The target is a Fis family transcriptional regulator from Burkholderiaceae.

Target sequence: MTRIEARNDARPSGLVKRSRNNKALFLPMKRAAADELVLPVRISFERIRQGKADRDATVCMAEILLLTGFLTESGFGRLDSIFLSDVEKRLLTELNRDSSGEWQLAARLVDDLGIVVNEYDRLVREARLQAIVEANESFSRLKPTQRTTLGT

Starting minibinder sequence: SNEEMQALADRAEELVASGELSFKALYELAKELLELVKASDMPKDKKDELIDRASSLKDVVKEAAKKEAETGELSIDDANIYVMRFKYYVRKAQ

Backbone model:
């Protein structure tokens, strides 16, 4: 007797055998994973809030603006694109300052960066893991590839 | 057009890959991007946003190019930020 249930060989191969991982992609990441992702961002922002901005902290904010932008384009963000664009413009101007060491960003920019960091924090915790993975992939595709510079 | 936008992104990537990136070269690319956005037929709100972003990047890179010419130094971290922004705006324009 042939049972056409064919359970062993009737599986949609790629889709079914990875369905458990696919289901996790539709849920937010675990709290511990979100905490790990967000903590360095909060540390960088705290340096900025304390008037101790440096290039590393400022670059971190520029990167978070890009990631938040990707997530907003995907439909998960709540911040207006005009607002994000304006924060970006002001932050890029700060990167061009002829400053060494640490400096104080303008108070309004610090406040607005806090809004962006809070949005990023929320997105990391509430958006589906798939959206975060895709945003990070889109972000990674923007990174330059240099053939002659190693370790930078 | 999308072909012209992609050509700009490819030129930026080639400059980085070859090790020949300068902020002067990136400034020229940012000016070309701005002109392509201005000439595009995308919806007005999207067009105005991209004009503002591309123009701001152009101005920032122009100042960076002046500092590079004066000092002979190019900050890799700054270059990465500007190239990533440039490529992001090209992507949004497509």
């Amino acid at each position: 007797m042939t049972r056409i249930e064919a359970r062993n060989d009737a599986r949609p191969s790629g889709l079914v055998k990875r369905s458990r991982n696919n289901k996790a992609l539709f849920l937010p990441m675990k709290r511990a994973a979100a905490d790990e992702l967000v903590l360095p961002v909060r540390i960088s922002f705290e340096r900025i809030r304390q008037g101790k901005a440096d290039r590393d902290a400022t670059v971190c904010m520029a990167e978070i603006l890009l990631l938040t932008g990707f997530l907003t384009e995907s439909g998960f963000g709540r911040l207006d694109s005009i607002f994000l664009s304006d924060v970006e413009k002001r932050l890029l101007t700060e990167l061009n300052r002829d400053s060494s060491g640490e400096w104080q960003l303008a108070a309004r920019l610090v406040d607005d960066l806090g809004i962006v960091v809070n949005e990023y924090d929320r997105l990391v915790r509430e958006a589906r893991l798939q959206a975060i993975v895709e945003a990070n992939e889109s972000f990674s595709r923007l990174k330059p590839t240099q053939r002659t510079t190693l370790g930078t | 057009s999308n072909e012209e936008m992609q050509a700009l992104a490819d030129r930026a990537e080639e400059l980085v890959a070859s090790g020949e990136l300068s902020f002067k070269a990136l400034y020229e690319l940012a000016k070309e991007l701005l002109e392509l956005v201005k000439a595009s037929d995308m919806p007005k709100d999207k067009k105005d946003e991209l004009i503002d972003r591309a123009s701001s990047l152009k101005d920032v890179v122009k100042e960076a190019a002046k500092k590079e010419a004066e000092t002979g130094e190019l900050s890799i971290d700054d270059a990465n930020i500007y190239v990533m922004r440039f490529k992001y705006y090209v992507r949004k324009a497509q």

All structures and binding effects described here are predicted by computation, not measured in a laboratory.

## Design 1: p.Val83Glu

Problem: Val83, in the binder's fourth helix, rests against target Pro144. What happens when it becomes a negatively charged glutamate?

Solution: The edit is predicted to be neutral, so the parent sequence stays. Glu83 only grazes Pro144, and binder Lys87 loses a hydrogen bond to the backbone of target Arg141. The valine's contact appears dispensable, perhaps because binder Val16, Asn80 and Met84 also cover the proline.

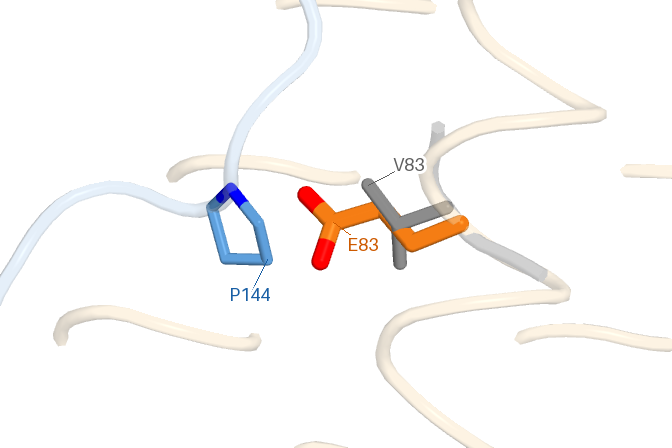
The p.Val83Glu edit beside target Pro144, with the old side chain gray, the new one orange and target residues blue. These views use one predicted model apiece and draw its polar contacts as dashes; a bond that most other predictions lack is treated as absent in the text.

## Design 2: p.Tyr89His

Problem: Binder Tyr89, also in helix 4, lies against target Glu88 and hydrogen-bonds to it. How does a smaller ring compare?

Solution: The design ranks worse and is dropped. His89 hardly reaches Glu88, and the salt bridge from binder Asp52 to target Lys89 disappears, although binder Tyr82 gains contact with target Leu92. Histidine is probably too short to stand in for tyrosine and its hydroxyl.

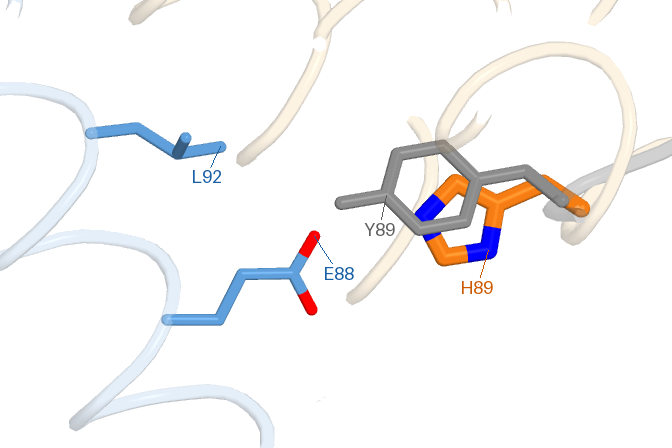
The p.Tyr89His edit with target Glu88 and Leu92.

## Design 3: p.Arg85Phe

Problem: In helix 4, binder Arg85 forms a salt bridge with target Glu88, hydrogen-bonds to the backbone of Ala62 and touches Leu66. What follows from substituting phenylalanine?

Solution: The predicted effect is strongly positive, and this design becomes the parent sequence. Phe85 nestles among target Ala62, Leu66, Glu88 and Leu92, while binder Ile81 and Tyr82 gain contacts with Ala62 and Leu92, respectively. The site is largely nonpolar, so a hydrophobic ring plausibly suits it better than a charge that is costly to take out of water.

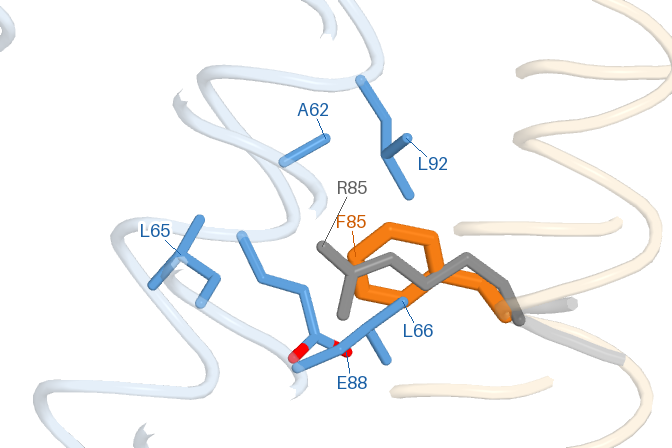
The p.Arg85Phe edit among target Ala62, Leu65, Leu66, Glu88 and Leu92.

## Design 4: p.Arg91Lys

Problem: Binder Arg91, near the end of helix 4, leans on target Phe70. Does it matter which positive residue sits here?

Solution: The two rank about the same, and arginine is retained. Lys91 also meets Phe70, suggesting that the hydrocarbon stretch of either side chain can serve.

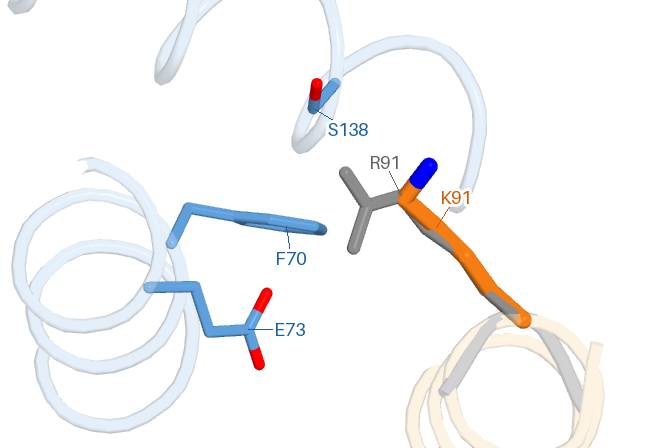
The p.Arg91Lys edit near target Phe70, Glu73 and Ser138.

## Design 5: p.Ala17Glu

Problem: Ala17, in the binder's first helix, only brushes target Thr145 and Gln146. What does a longer, acidic side chain do?

Solution: The calculation shows no clear preference, leaving the parent sequence unchanged. Glu17 skims target Thr145 and Thr148, and binder Glu13 loses contact with target Pro144. Position 17 seems too peripheral for this edit to matter much.

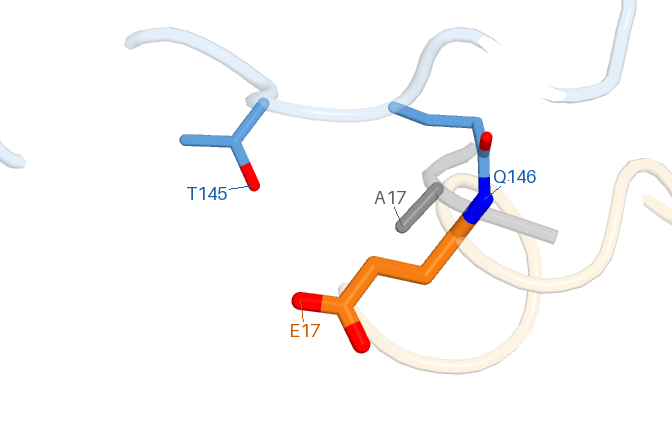
The p.Ala17Glu edit near target Thr145 and Gln146.

## Design 6: p.Ser56Glu

Problem: Binder Ser56, in helix 3, sits against target Lys89. How does glutamate fare next to this positive charge?

Solution: The edit is predicted to be highly deleterious and is discarded. The complex can no longer be modelled with confidence, so new contacts cannot be read. The larger side chain may not fit, and binder Asp52 already offers the lysine a partner in the starting design.

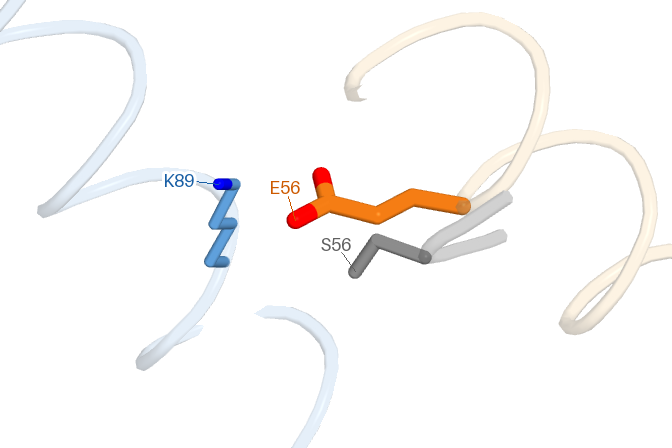
The p.Ser56Glu edit beside target Lys89.

## Design 7: p.Phe85Val

Problem: Binder Phe85 contacts target Ala62, Leu66, Glu88 and Leu92. What is the effect of a smaller hydrophobic residue?

Solution: The design underperforms by a wide margin in silico, so phenylalanine stays. Val85 makes only glancing contact with Leu66 and Glu88. Being nonpolar is apparently insufficient without the bulk to fill the site, and valine is also a relatively poor helix former.

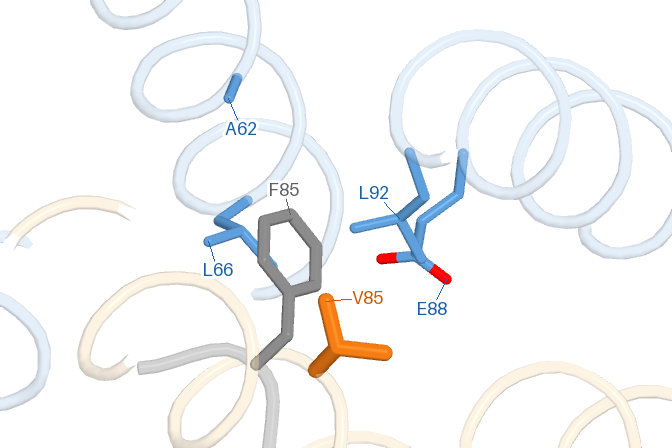
The p.Phe85Val edit with target Ala62, Leu66, Glu88 and Leu92.

## Design 8: p.Ala64Val

Problem: Binder Ala64, in helix 3, lightly touches target Asn96. What comes of enlarging it to valine?

Solution: The predicted effect is neutral, and the edit is not carried forward. Val64 sits more firmly against Asn96, but that target residue loses hydrogen bonds to binder Tyr82 and the backbone of Val60. The gain and the losses may roughly cancel.

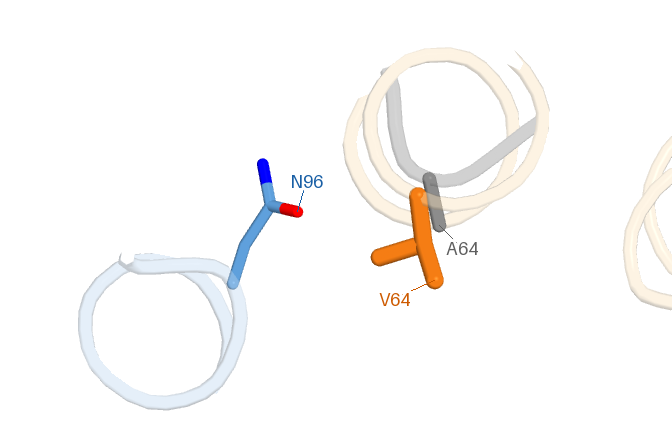
The p.Ala64Val edit beside target Asn96.

## Design 9: p.Arg53Leu

Problem: From helix 3, binder Arg53 lies along target Ser85 and forms a salt bridge with Glu88. How does trading this charge for leucine turn out?

Solution: The calculation strongly disfavors it, and arginine remains. No reliable binding arrangement emerges, so any explanation is tentative. Leucine cannot pair with Glu88, which has already lost its other salt bridge through p.Arg85Phe. A hydrophobic replacement that suits one arginine's surroundings need not suit another's.

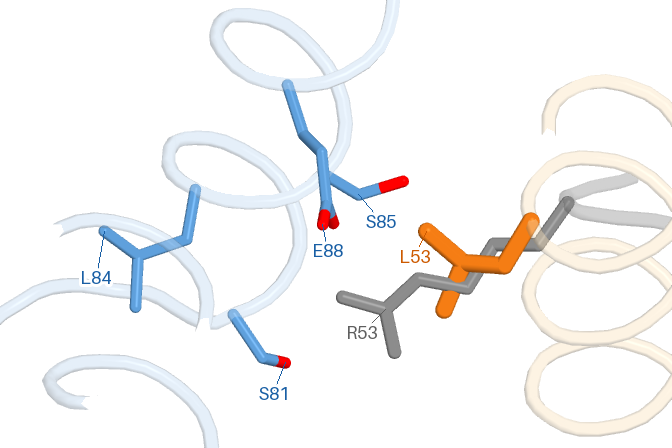
The p.Arg53Leu edit near target Ser81, Leu84, Ser85 and Glu88.

## Design 10: p.Phe85Tyr

Problem: The ring of binder Phe85 sits among target Ala62, Leu66, Glu88 and Leu92. What changes when it carries a hydroxyl?

Solution: This design ranks far worse, and the parent sequence stands. Its placement on the target is uncertain. The hydroxyl may crowd the site or be buried without a partner. Taken with arginine and valine, tyrosine suggests that this position needs a large, nonpolar side chain of closely matched shape.

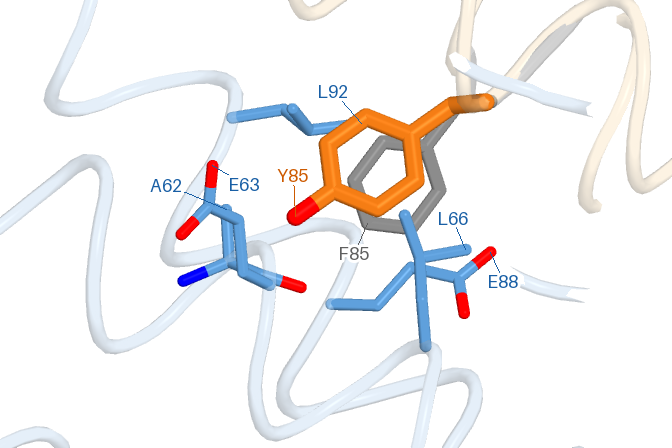
The p.Phe85Tyr variant laid onto the parent sequence's pose, with target Ala62, Glu63, Leu66, Glu88 and Leu92.

## Design 11: p.Glu49Tyr

Problem: Binder Glu49, in helix 3, hydrogen-bonds to target Ser81. What does tyrosine do in its place?

Solution: The predicted effect is sharply negative, so the edit is rejected. Tyr49 gives up the hydrogen bond and lies against target Ser85 instead. A bulky ring may sit poorly on this polar surface, though the contacts alone do not explain so large a drop.

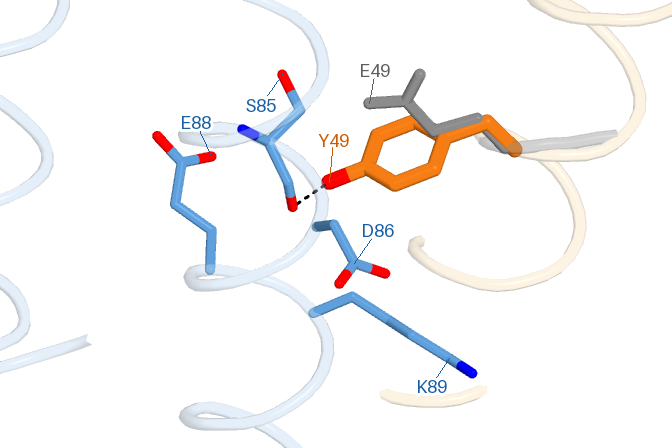
The p.Glu49Tyr edit with the old binder laid onto the new pose, near target Ser85, Asp86, Glu88 and Lys89.

## Design 12: p.Asp78Gln

Problem: Binder Asp78, early in helix 4, forms a salt bridge with target Arg55. How does the longer, uncharged glutamine compare?

Solution: It outperforms aspartate in silico, and this design is the new parent sequence. Gln78 rests on target Leu95 and hydrogen-bonds to both the Leu95 backbone and Asn96, while binder Val60 gains contact with target Thr93. Glutamine's reach and its amide, which both donates and accepts hydrogen bonds, probably outweigh the lost charge pair.

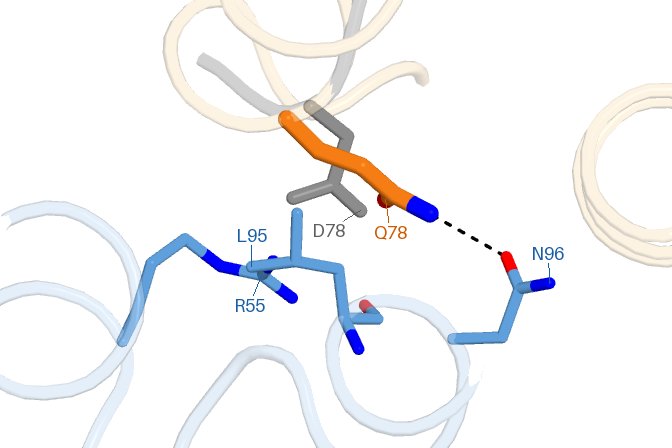
The p.Asp78Gln edit with target Arg55, Leu95 and Asn96.

## Design 13: p.Ser75Asp

Problem: Binder Ser75, in the loop before helix 4, touches target Arg55. What results from placing an aspartate here?

Solution: The ranking is essentially unchanged, and serine is kept. Asp75 does form a salt bridge with Arg55, but competition from water may leave such a pair with little net value.

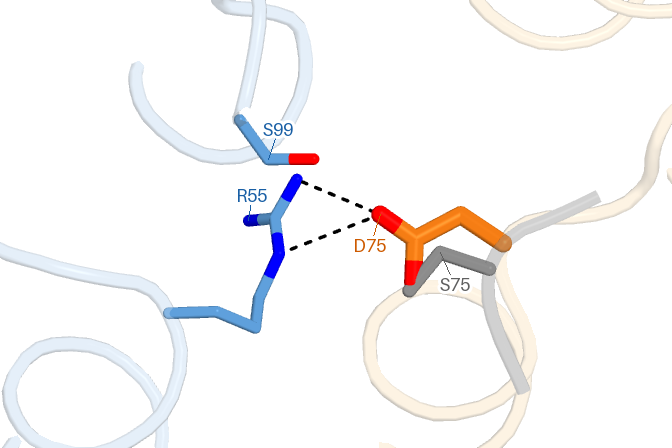
The p.Ser75Asp edit near target Arg55 and Ser99.

## Design 14: p.Ile81Val

Problem: Binder Ile81, in helix 4, meets target Val59, Ala62 and Leu95. Does shortening it by one carbon make a difference?

Solution: The edit is predicted to be neutral, so isoleucine stays. Val81 reaches the same residues, suggesting that either branched hydrophobic side chain covers this patch adequately.

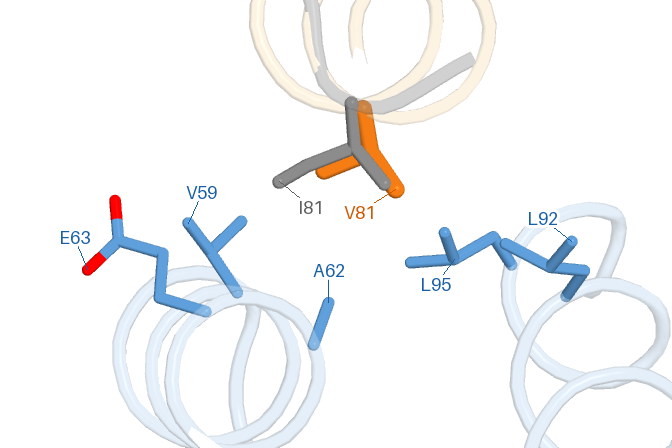
The p.Ile81Val edit among target Val59, Ala62, Glu63, Leu92 and Leu95.

## Design 15: p.Ala64Asn

Problem: Binder Ala64 lies just within reach of target Asn96. What happens when it too becomes asparagine?

Solution: The design is heavily disfavored by the calculation and is set aside. Asn64 finds no lasting partner on the target, and binder Val60 loses both its contact with Leu92 and its backbone hydrogen bond to Asn96. Since valine is tolerated, the likely cause is asparagine's polarity or its weak helix-forming tendency, rather than size alone.

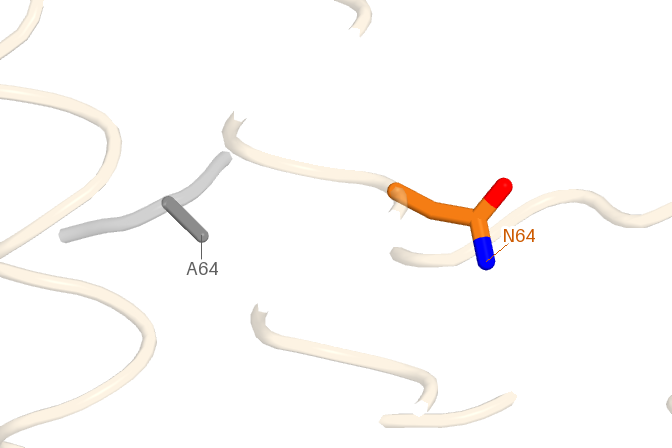
The p.Ala64Asn edit with the old binder laid onto the new pose, where no target residue is close enough to be drawn.

## What the predictions favor

The best design combines p.Arg85Phe and p.Asp78Gln. It ranks far better than the start, and its interface is modelled with confidence.

Final sequence: SNEEMQALADRAEELVASGELSFKALYELAKELLELVKASDMPKDKKDELIDRASSLKDVVKEAAKKEAETGELSIDQANIYVMFFKYYVRKAQ

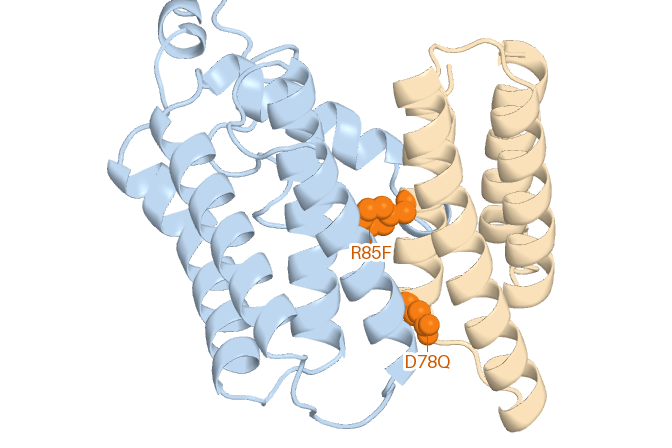
The final complex, with the target pale blue, the binder pale orange and the side chains that differ from the start as orange spheres.

The predictions favor a hydrophobic core carried by binder helix 4. Phenylalanine at 85 fills the space between target Ala62, Leu66 and Leu92, and isoleucine or valine at 81 covers Val59 and Leu95. Binder Met84 and Tyr88, never edited, extend this core toward target Phe70, Phe139 and Leu142.

Around the core, the calculations prefer polar side chains with suitable reach: glutamine at binder position 78 for target Leu95 and Asn96, arginine at 53 and tyrosine at 89 for target Glu88, and glutamate at 49 near target Ser81. Binder position 56 appears to need a small residue, and 64 a compact nonpolar one. Positions 17, 75, 83 and 91 tolerate the edits tried.

The predictions argue against arginine, valine or tyrosine at 85, and against Tyr49, Leu53, Glu56, Asn64 and His89 in the binder. They also caution against valuing a salt bridge for its own sake: both retained edits give one up, adding one at 75 is neutral, yet replacing Arg53 with leucine is strongly disfavored.